User: A lone valine juts out among acidic side chains on a helix of the biofilm development protein YmgB/AriR, from the Rhizobium/Agrobacterium group, and an antibody Fv is modelled over it.

Target: MIRSVLSRQDIYLDSNDLGICQQALDAILVEMDIANNSEEAERAAAIIVQLYQQGIHDERQLFMLASADCGRIRRGTN

Starting Fv: VH: QVQLVQSGAEVKKPGASVKVSCKAFGYSIDSYAMHWVRQAPGQGLEWVGWIGPYLGGTRYAQKFQGRVTMTRDTSISTAYMELSRLRSDDTAVYYCARIPLNELNDVGSWGQGTMVTVSS VL: DIQMTQSPSSVSASVGDRVTIACQASQYINYYLNWYQQRPGKAPQLLIYAADNLGSGVPSRFSGSGSGTDFTLTINSLQPEDFATYYCQQDARTPLTFGGGTKLEIK

Modelled complex:
């Protein structure tokens, strides 16, 4: 999922940077109960890559910012 | 390395509750989901639920909804599963586990298991 | 919910044999499938994650393959310590679900 976003946007991340992004994504998918094979997962991956490219390289910060972005329209958090 | 150590075996009567603990070593439980899986004697594996990283959101399998509560105390690196209104078919070994989700996260670790026996 | 069907439910084989175990998902799960080994009286241990990635410290005689709905665990050159039950498990979506297990008996 992170790799497919990188390919579509022609972005290179080394193995460490990729690992940080993927771990943040995994955390979001668990917390938001997002299926790994869903369009929501793909959107979350794109948000994480965008935040990473903006200079947010801490996994916890990636998680917090991306989850706020992904979850603002959900029931109970609208 | 990553290690999960669970509390000891429990014998309970029907209608009681049990709380199993799982202490993590070698990583931060704040950053990863903790799964709970059970196995009745001679049977296969059954997912009970998880508690998520950071915000600690929980998700339970439908059959346990309303009877199970998963919590954690990140200050002592310990997760808990409490199952209430026990019945004899809750007799099982209960495992805590860190389960990998993708090709980049290769750490999978299971606790040694906690036998919970529910009998009159 | 995604049902996981494992076959065979048991297999008897000799040391040195090649064994394959099949796992089928009721819905598309991409590569979100793990394989576990459970020796009698022990907790499950990760063998394969994300369909075809070898777990840390797992012998290279174990391999996984497949994607989508059909997956295979292969054990090449079976060893006496491989006597165990093997489970597949999907983590594409909750509830996470396991196959019924395959008991491997070694003579």
């Amino acid at each position: 999922m992170i790799r497919s976003v990188l390919s579509r946007q022609d972005i290179y991340l080394d193995s460490n940077d990729l690992g940080i992004c993927q771990q943040a994504l995994d955390a979001i998918l668990v917390e938001m109960d997002i299926a790994n094979n869903s369009e929501e997962a793909e959107r979350a991956a794109a948000i994480i890559v965008q935040l990473y490219q903006q200079g947010i390289h801490d996994e916890r910060q990636l998680f917090m910012l991306a989850s706020a972005d992904c979850g603002r329209i959900r029931r109970g958090t609208n | 390395q990553v290690q999960l150590v669970q509390s000891g075996a429990e014998v309970k009567k029907p209608g009681a509750s049990v709380k199993v603990s799982c202490k993590a070593f070698g990583y931060s439980i704040d950053s990863y989901a903790m799964h709970w899986v059970r196995q009745a004697p001679g049977q296969g594996l059954e997912w009970v639920g998880w508690i998520g990283p950071y915000l600690g959101g929980t998700r339970y399998a439908q059959k346990f909804q309303g009877r199970v509560t998963m919590t954690r105390d990140t200050s002592i690196s310990t997760a808990y599963m409490e199952l209430s209104r026990l019945r004899s078919d809750d007799t099982a070994v209960y495992y805590c586990a860190r389960i990998p989700l993708n090709e980049l996260n290769d750490v999978g670790s299971w606790g040694q298991g906690t036998m919970v026996t529910v009998s009159s | 919910d995604i049902q996981m069907t494992q076959s065979p439910s048991s297999v008897s084989a000799s040391v040195g044999d090649r064994v394959t175990i099949a796992c089928q998902a009721s819905q598309y799960i991409n590569y979100y499938l793990n394989w576990y080994q459970q020796r009698p009286g022990k907790a499950p241990q990760l063998l394969i994650y994300a369909a075809d990635n070898l777990g840390s410290g797992v012998p290279s005689r174990f391999s996984g393959s497949g994607s989508g709905t059909d997956f295979t665990l292969t054990i090449n050159s079976l060893q006496p310590e491989d006597f165990a039950t093997y489970y597949c498990q999907q983590d594409a979506r909750t509830p996470l679900t396991f196959g019924g297990g395959t008991k491997l008996e070694i003579k």

How do the two meet?

Model: Every structure and outcome here is a computer prediction of binding, with nothing measured. Numbering runs sequentially along each chain, without an antibody scheme.

The valine is target V30, covered by VH A33, W50 and P53. CDR-H2 also hydrogen-bonds to target E31 and reaches target F63, while CDR-H3 lies against target Q22 and D26. VL meets the target loop from D33 to N37.

User: What's the likely effect of VH P53A?

Model: Likely a large loss in binding against the starting design. This CDR-H2 proline rests on target A27, V30 and E31, and with alanine the Fv cannot be placed reliably. The ring probably both fills space against the helix and holds the loop in shape.

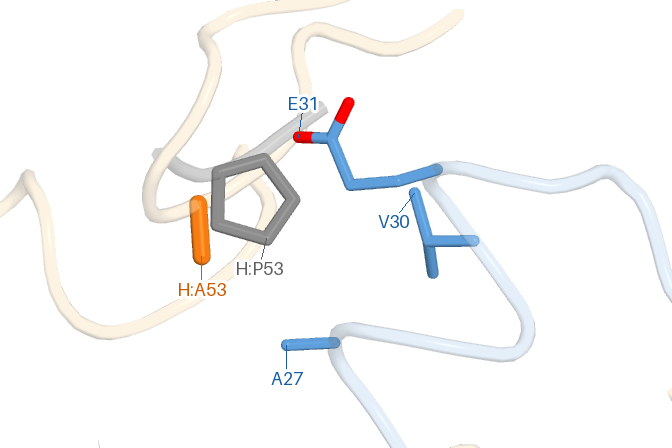
VH P53A beside target A27, V30 and E31, with the old side chain gray, the new one orange and target residues blue. These views use one predicted model apiece and draw its polar contacts as dashes; a bond that most other predictions lack is treated as absent in the text.

User: Does VH N105L strengthen how the binder holds onto the target?

Model: No, predicted binding stays roughly where it is. Neither side chain keeps a contact with the target from this CDR-H3 position. Elsewhere, VL Y32 gains a hydrogen bond to the target N36 backbone and VH Y54 loses its bond to target E59. The starting design stays the best design so far.

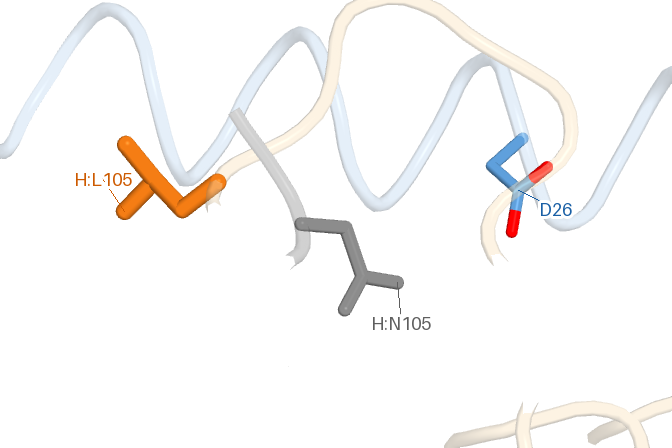
VH N105L, shown with target D26.

User: Is VH G52Y an upgrade?

Model: No, a steep predicted downgrade. The CDR-H2 glycine only grazes target V30 and E31, and the tyrosine variant has no dependable bound structure. Glycine's lack of a side chain may be what lets the loop approach the helix, leaving no room for an aromatic ring.

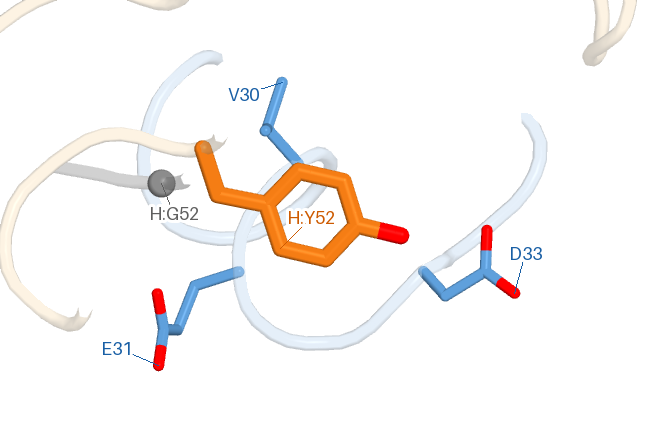
VH G52Y, shown with target V30, E31 and D33.

User: Is the interaction likely to be reinforced by VH W50F?

Model: No, likely badly undermined. This CDR-H2 tryptophan lies against target V30, whereas phenylalanine gives no convincing docked arrangement. Both are aromatic, so the larger ring system is probably needed to cover the valine or to support the neighbouring loops.

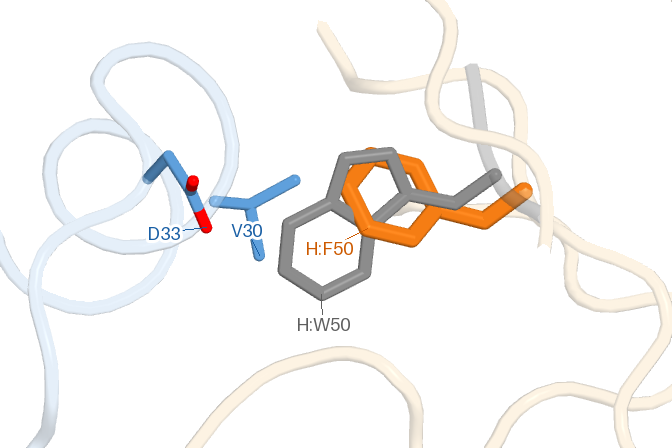
VH W50F, shown with target V30 and D33.

User: What's the likely effect of VH N102P?

Model: Likely a large loss in binding. The CDR-H3 asparagine sits against target Q22 and D26 and hydrogen-bonds to the latter. With proline, the Fv's position becomes uncertain. Proline cannot donate a hydrogen bond and restricts the backbone, and either could be responsible.

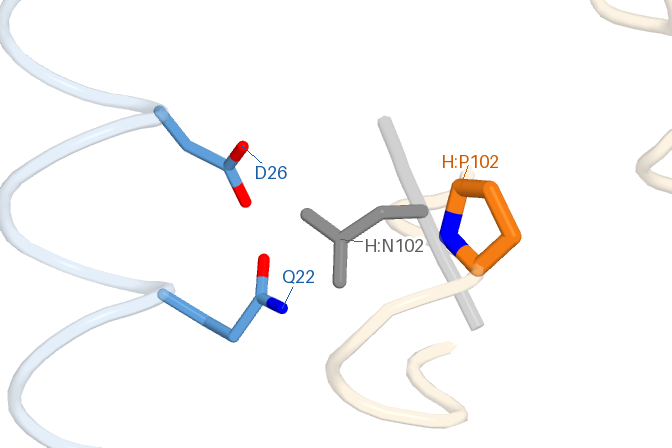
VH N102P, shown with target Q22 and D26.

User: Does VH R59H strengthen the hold?

Model: Yes, it strengthens predicted binding, and this variant becomes the best design so far. The CDR-H2 arginine forms a salt bridge with target D33; histidine stays against that aspartate and hydrogen-bonds to it instead.

Around it, VH Y54 and L55 gain contacts with target E31, and the VH L101 backbone bonds to target D26. VH P53 comes off target V30, and the bonds from VH Y54 to target E59 and VL Y28 to target N37 drop out. The shorter side chain may let the loop settle more favorably, outweighing the salt bridge.

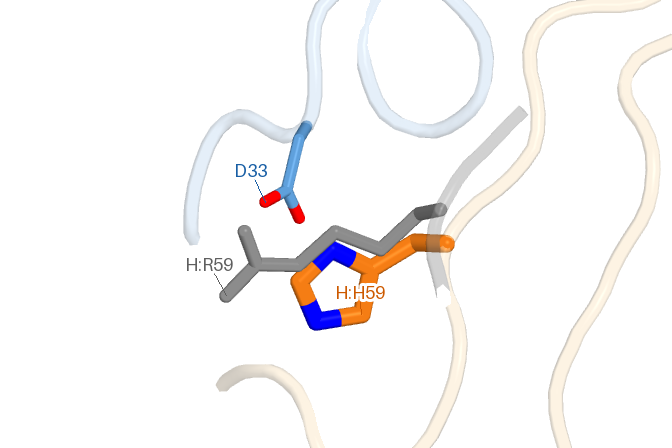
VH R59H, shown with target D33.

User: With that histidine kept, is VH Y32D an upgrade?

Model: No, more of a sidegrade in the predictions, so it is left out. The CDR-H1 tyrosine leans on target Q23, while aspartate finds no lasting partner. The VH S31 backbone also loses its bond to target Q23, but other contacts appear, including VH Y54 with target E59 and VH L104 with target L18. The shifts may offset one another.

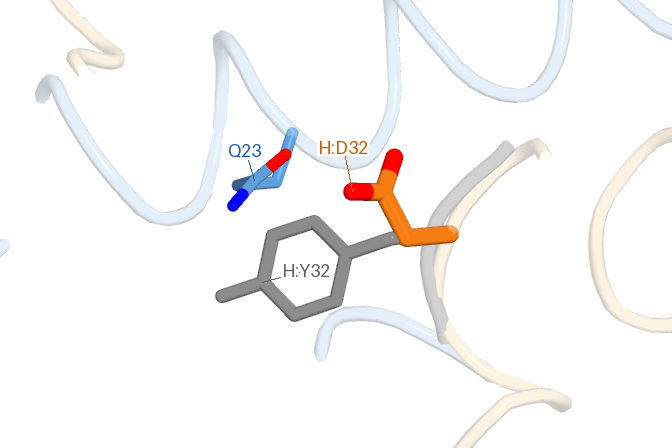
VH Y32D, shown with target Q23.

User: Is the interaction likely to be reinforced by VL Y28Q?

Model: No, likely left as is. The CDR-L1 tyrosine just brushes target N37. Glutamine bonds to that residue through its backbone, and VL N30 bonds to it too. Such bonds may gain little over bonds to water, and the tyrosine stays.

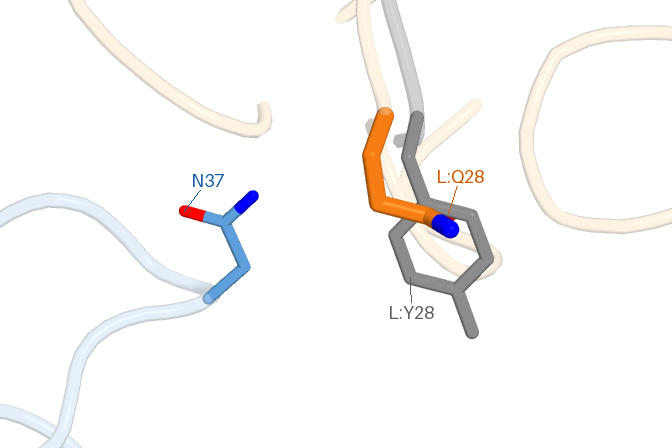
VL Y28Q, shown with target N37.

User: What's the likely effect of VL A92P?

Model: Likely a severe loss in binding. This CDR-L3 alanine pairs backbone to backbone with target N36, and the proline variant yields no trustworthy complex. Proline lacks an amide hydrogen and limits the shapes a loop can take, so it plausibly disrupts that pairing.

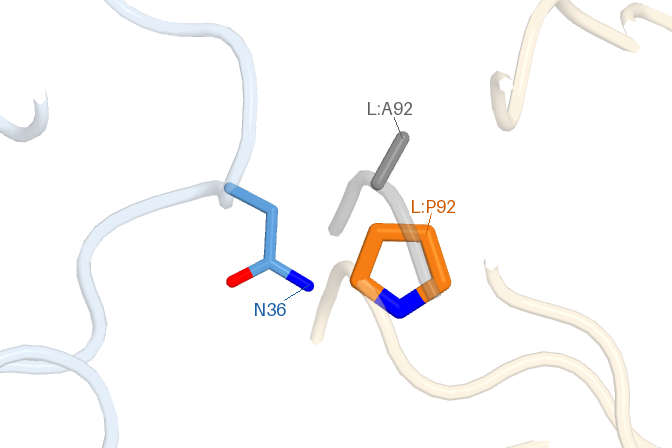
VL A92P, shown with target N36.

User: Does VL A92D, at the same position, strengthen the hold?

Model: Yes, modelled binding strengthens, and the mutation joins VH R59H in the best design so far. Aspartate preserves the pairing with target N36, and also rests against target N37 and hydrogen-bonds to its backbone. A short hydrogen-bond acceptor seems well suited to the backbone amides of this loop.

VH shifts as well, gaining packing against target V30 and L18 while losing backbone bonds to target E31 and D26, so the benefit may not be wholly local.

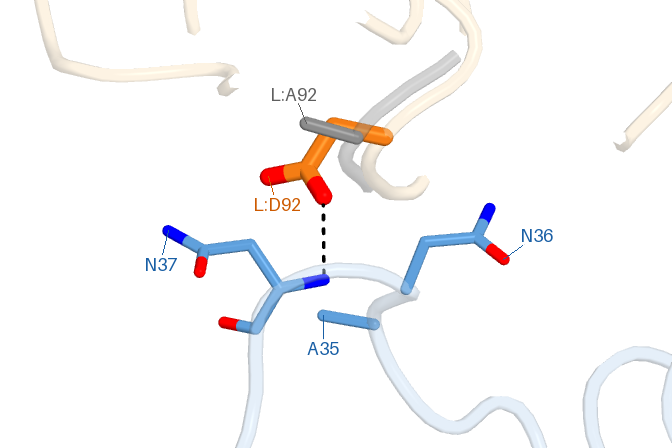
VL A92D, shown with target A35, N36 and N37.

User: Is VH L104Y an upgrade?

Model: No, a predicted sidegrade, and leucine stays. From CDR-H3, the leucine touches target R3, L18 and Q22, while tyrosine lies on target G19 and Q22. One patch of packing appears to replace another of similar worth.

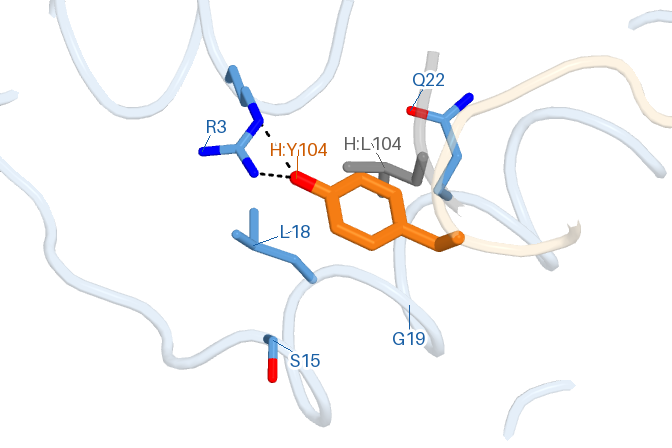
VH L104Y, shown with target R3, L18, G19 and Q22.

User: Is the interaction likely to be reinforced by VH W50D?

Model: No, likely greatly undermined. Aspartate hardly reaches target V30, which tryptophan covers. VH H59 also loses its hydrogen bond to target D33, and new contacts, such as VH N102 with target N36, do not compensate. Taken with the phenylalanine variant, this suggests that the valine needs a broad nonpolar face opposite it.

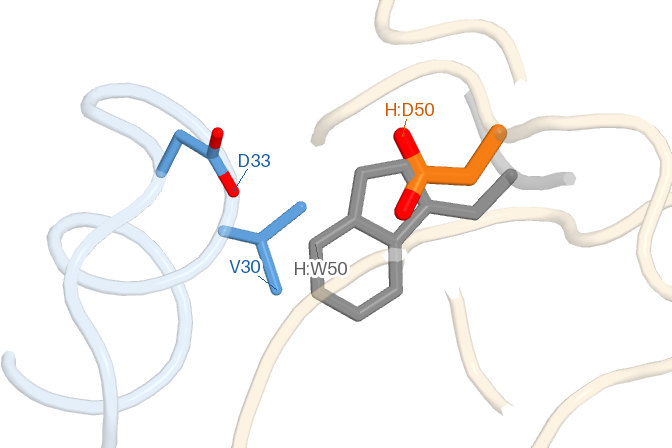
VH W50D, shown with target V30 and D33.

User: What's the likely effect of VH D30E?

Model: Likely no real change, so aspartate remains. Either acid forms a salt bridge from CDR-H1 to target R60, whose long, flexible side chain can probably accommodate the extra methylene.

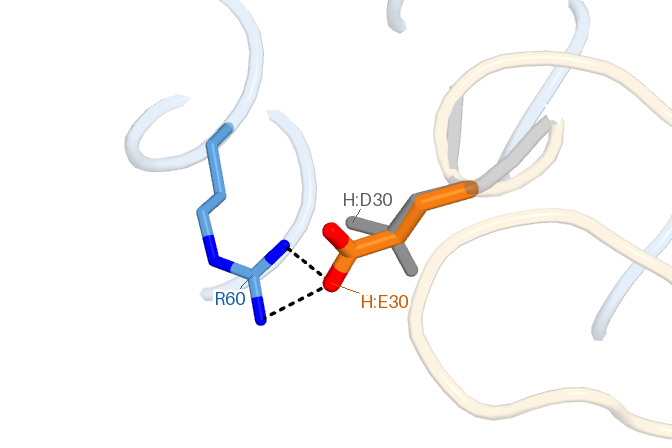
VH D30E, shown with target R60.

User: Does VH G57N strengthen the hold?

Model: Yes, binding is predicted to strengthen, and the mutation is carried into the best design so far. The CDR-H2 glycine offers target E31 only a backbone hydrogen bond. Asparagine keeps it, lies against the glutamate and uses its side chain to bond to the glutamate's backbone.

The VH Y54 and L55 backbones also regain their bonds to target E31, although VH P53 slips off target V30. The gain probably reflects a fuller network around that glutamate.

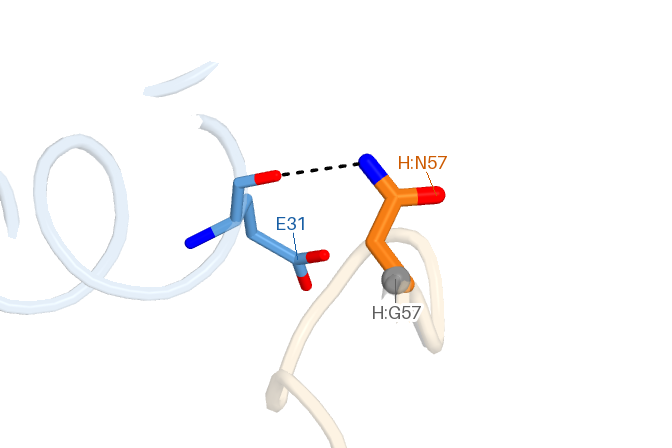
VH G57N, shown with target E31.

User: Is VH L101R an upgrade?

Model: No, it is computed to be a sidegrade and is not kept. The CDR-H3 leucine rests on target D26, while arginine only skims target L29, V30, I34 and N36. Despite the nearby acid, the added positive charge forms no salt bridge.

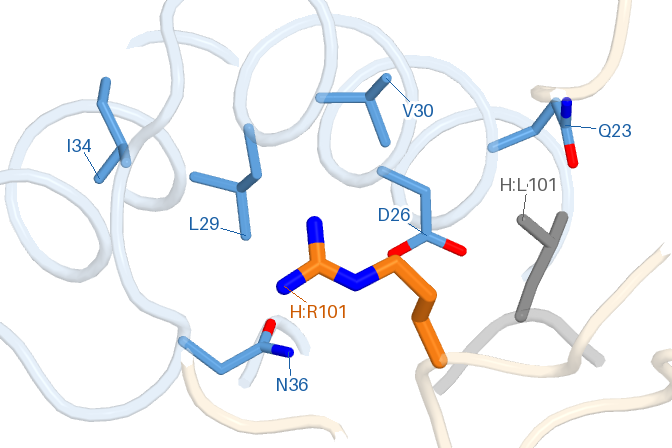
VH L101R, shown with target D26, L29, V30, I34 and N36.

User: With VH N57 now present, is the interaction likely to be reinforced by VH L104Y?

Model: No, likely left as is. Here leucine contacts target Q22, and tyrosine moves to target G19. Neighbouring VH E103 gains a salt bridge to target R3, with no clear net benefit, so leucine is retained.

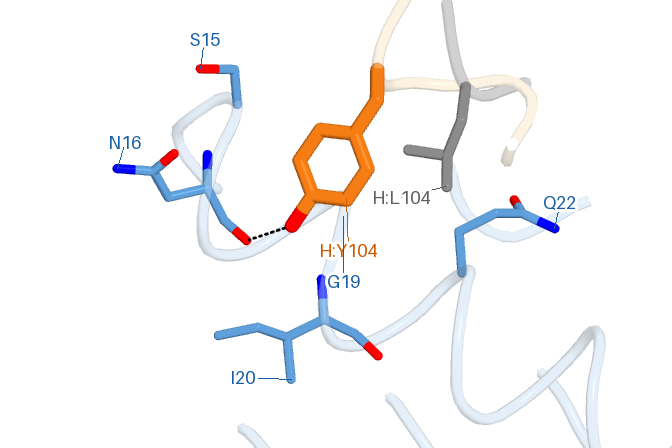
VH L104Y, shown with target S15, N16, G19, I20 and Q22.

User: What's the likely effect of VH L104S?

Model: Likely no real change, and the best design so far stands. Serine gives up leucine's contact with target Q22 and makes no stable one of its own, while VH E103 again pairs with target R3. Since leucine, tyrosine and serine fare alike, this side chain probably contributes little, or the salt bridge makes up the difference.

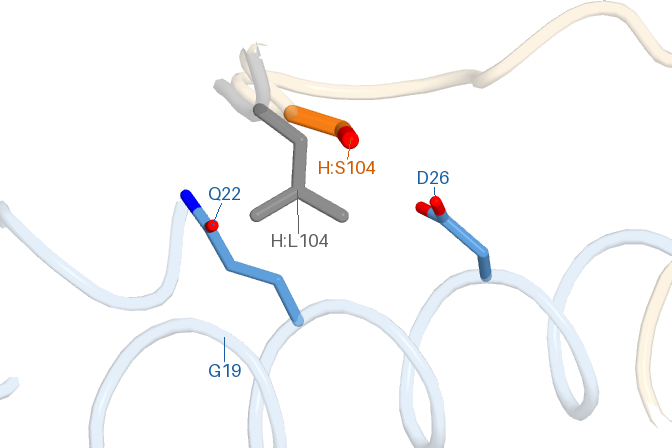
VH L104S, shown with target G19, Q22 and D26.

User: Does VH L55K strengthen the hold?

Model: No, predicted binding gets much weaker. The CDR-H2 leucine fits against target E31 and F63. Lysine keeps the backbone bond to the glutamate and the contact with the phenylalanine, but no longer packs against the glutamate. That small difference hardly explains so large a drop; placing a charge against a nonpolar patch may be the greater cost.

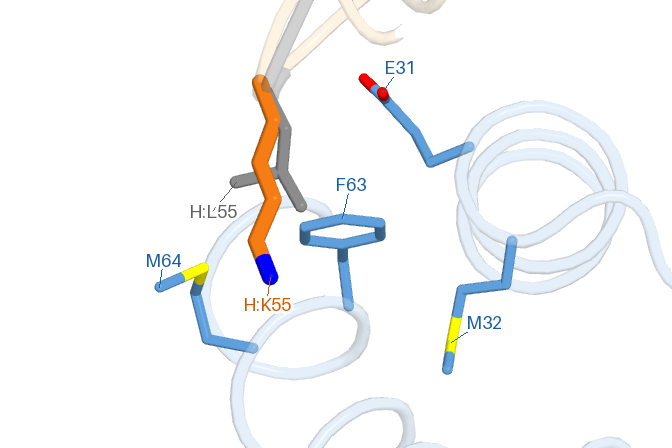
VH L55K, shown with target E31, M32, F63 and M64.

User: Which variant ranks highest overall?

Model: The one combining VH R59H, VH G57N and VL A92D. Its predicted binding is far better than the starting design's, though confidence in the modelled interface is only moderate.

Its sequence: VH: QVQLVQSGAEVKKPGASVKVSCKAFGYSIDSYAMHWVRQAPGQGLEWVGWIGPYLGNTHYAQKFQGRVTMTRDTSISTAYMELSRLRSDDTAVYYCARIPLNELNDVGSWGQGTMVTVSS VL: DIQMTQSPSSVSASVGDRVTIACQASQYINYYLNWYQQRPGKAPQLLIYAADNLGSGVPSRFSGSGSGTDFTLTINSLQPEDFATYYCQQDDRTPLTFGGGTKLEIK

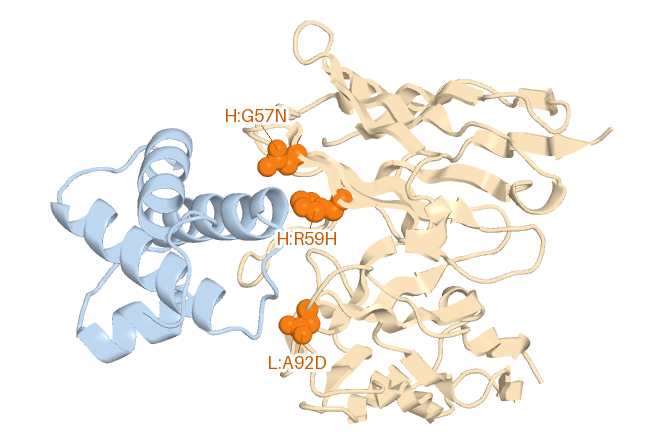
The whole final complex, with the target pale blue, the binder pale orange and side chains that differ from the start as orange spheres.

User: What does this target want from a binder?

Model: The predictions favor nonpolar cover for target V30 and a close-fitting CDR-H2 around target E31. That means tryptophan at VH 50, glycine at VH 52, proline at VH 53 and leucine at VH 55, which joins VH Y54 against target F63.

Around that core, they favor compact polar side chains that can reach the target's backbone. Asparagine at VH 57 does so at target E31, and aspartate at VL 92 at target N37. In the top variant, histidine at VH 59 bonds to the target V30 backbone while resting on target D33.

Either acid serves at VH 30 opposite target R60, and the mutations at VH 32, 101, 104 and 105 and VL 28 make little predicted difference. The predictions argue against shrinking VH 50 or 53, adding bulk at VH 52, putting lysine at VH 55, and introducing proline at VH 102 or VL 92.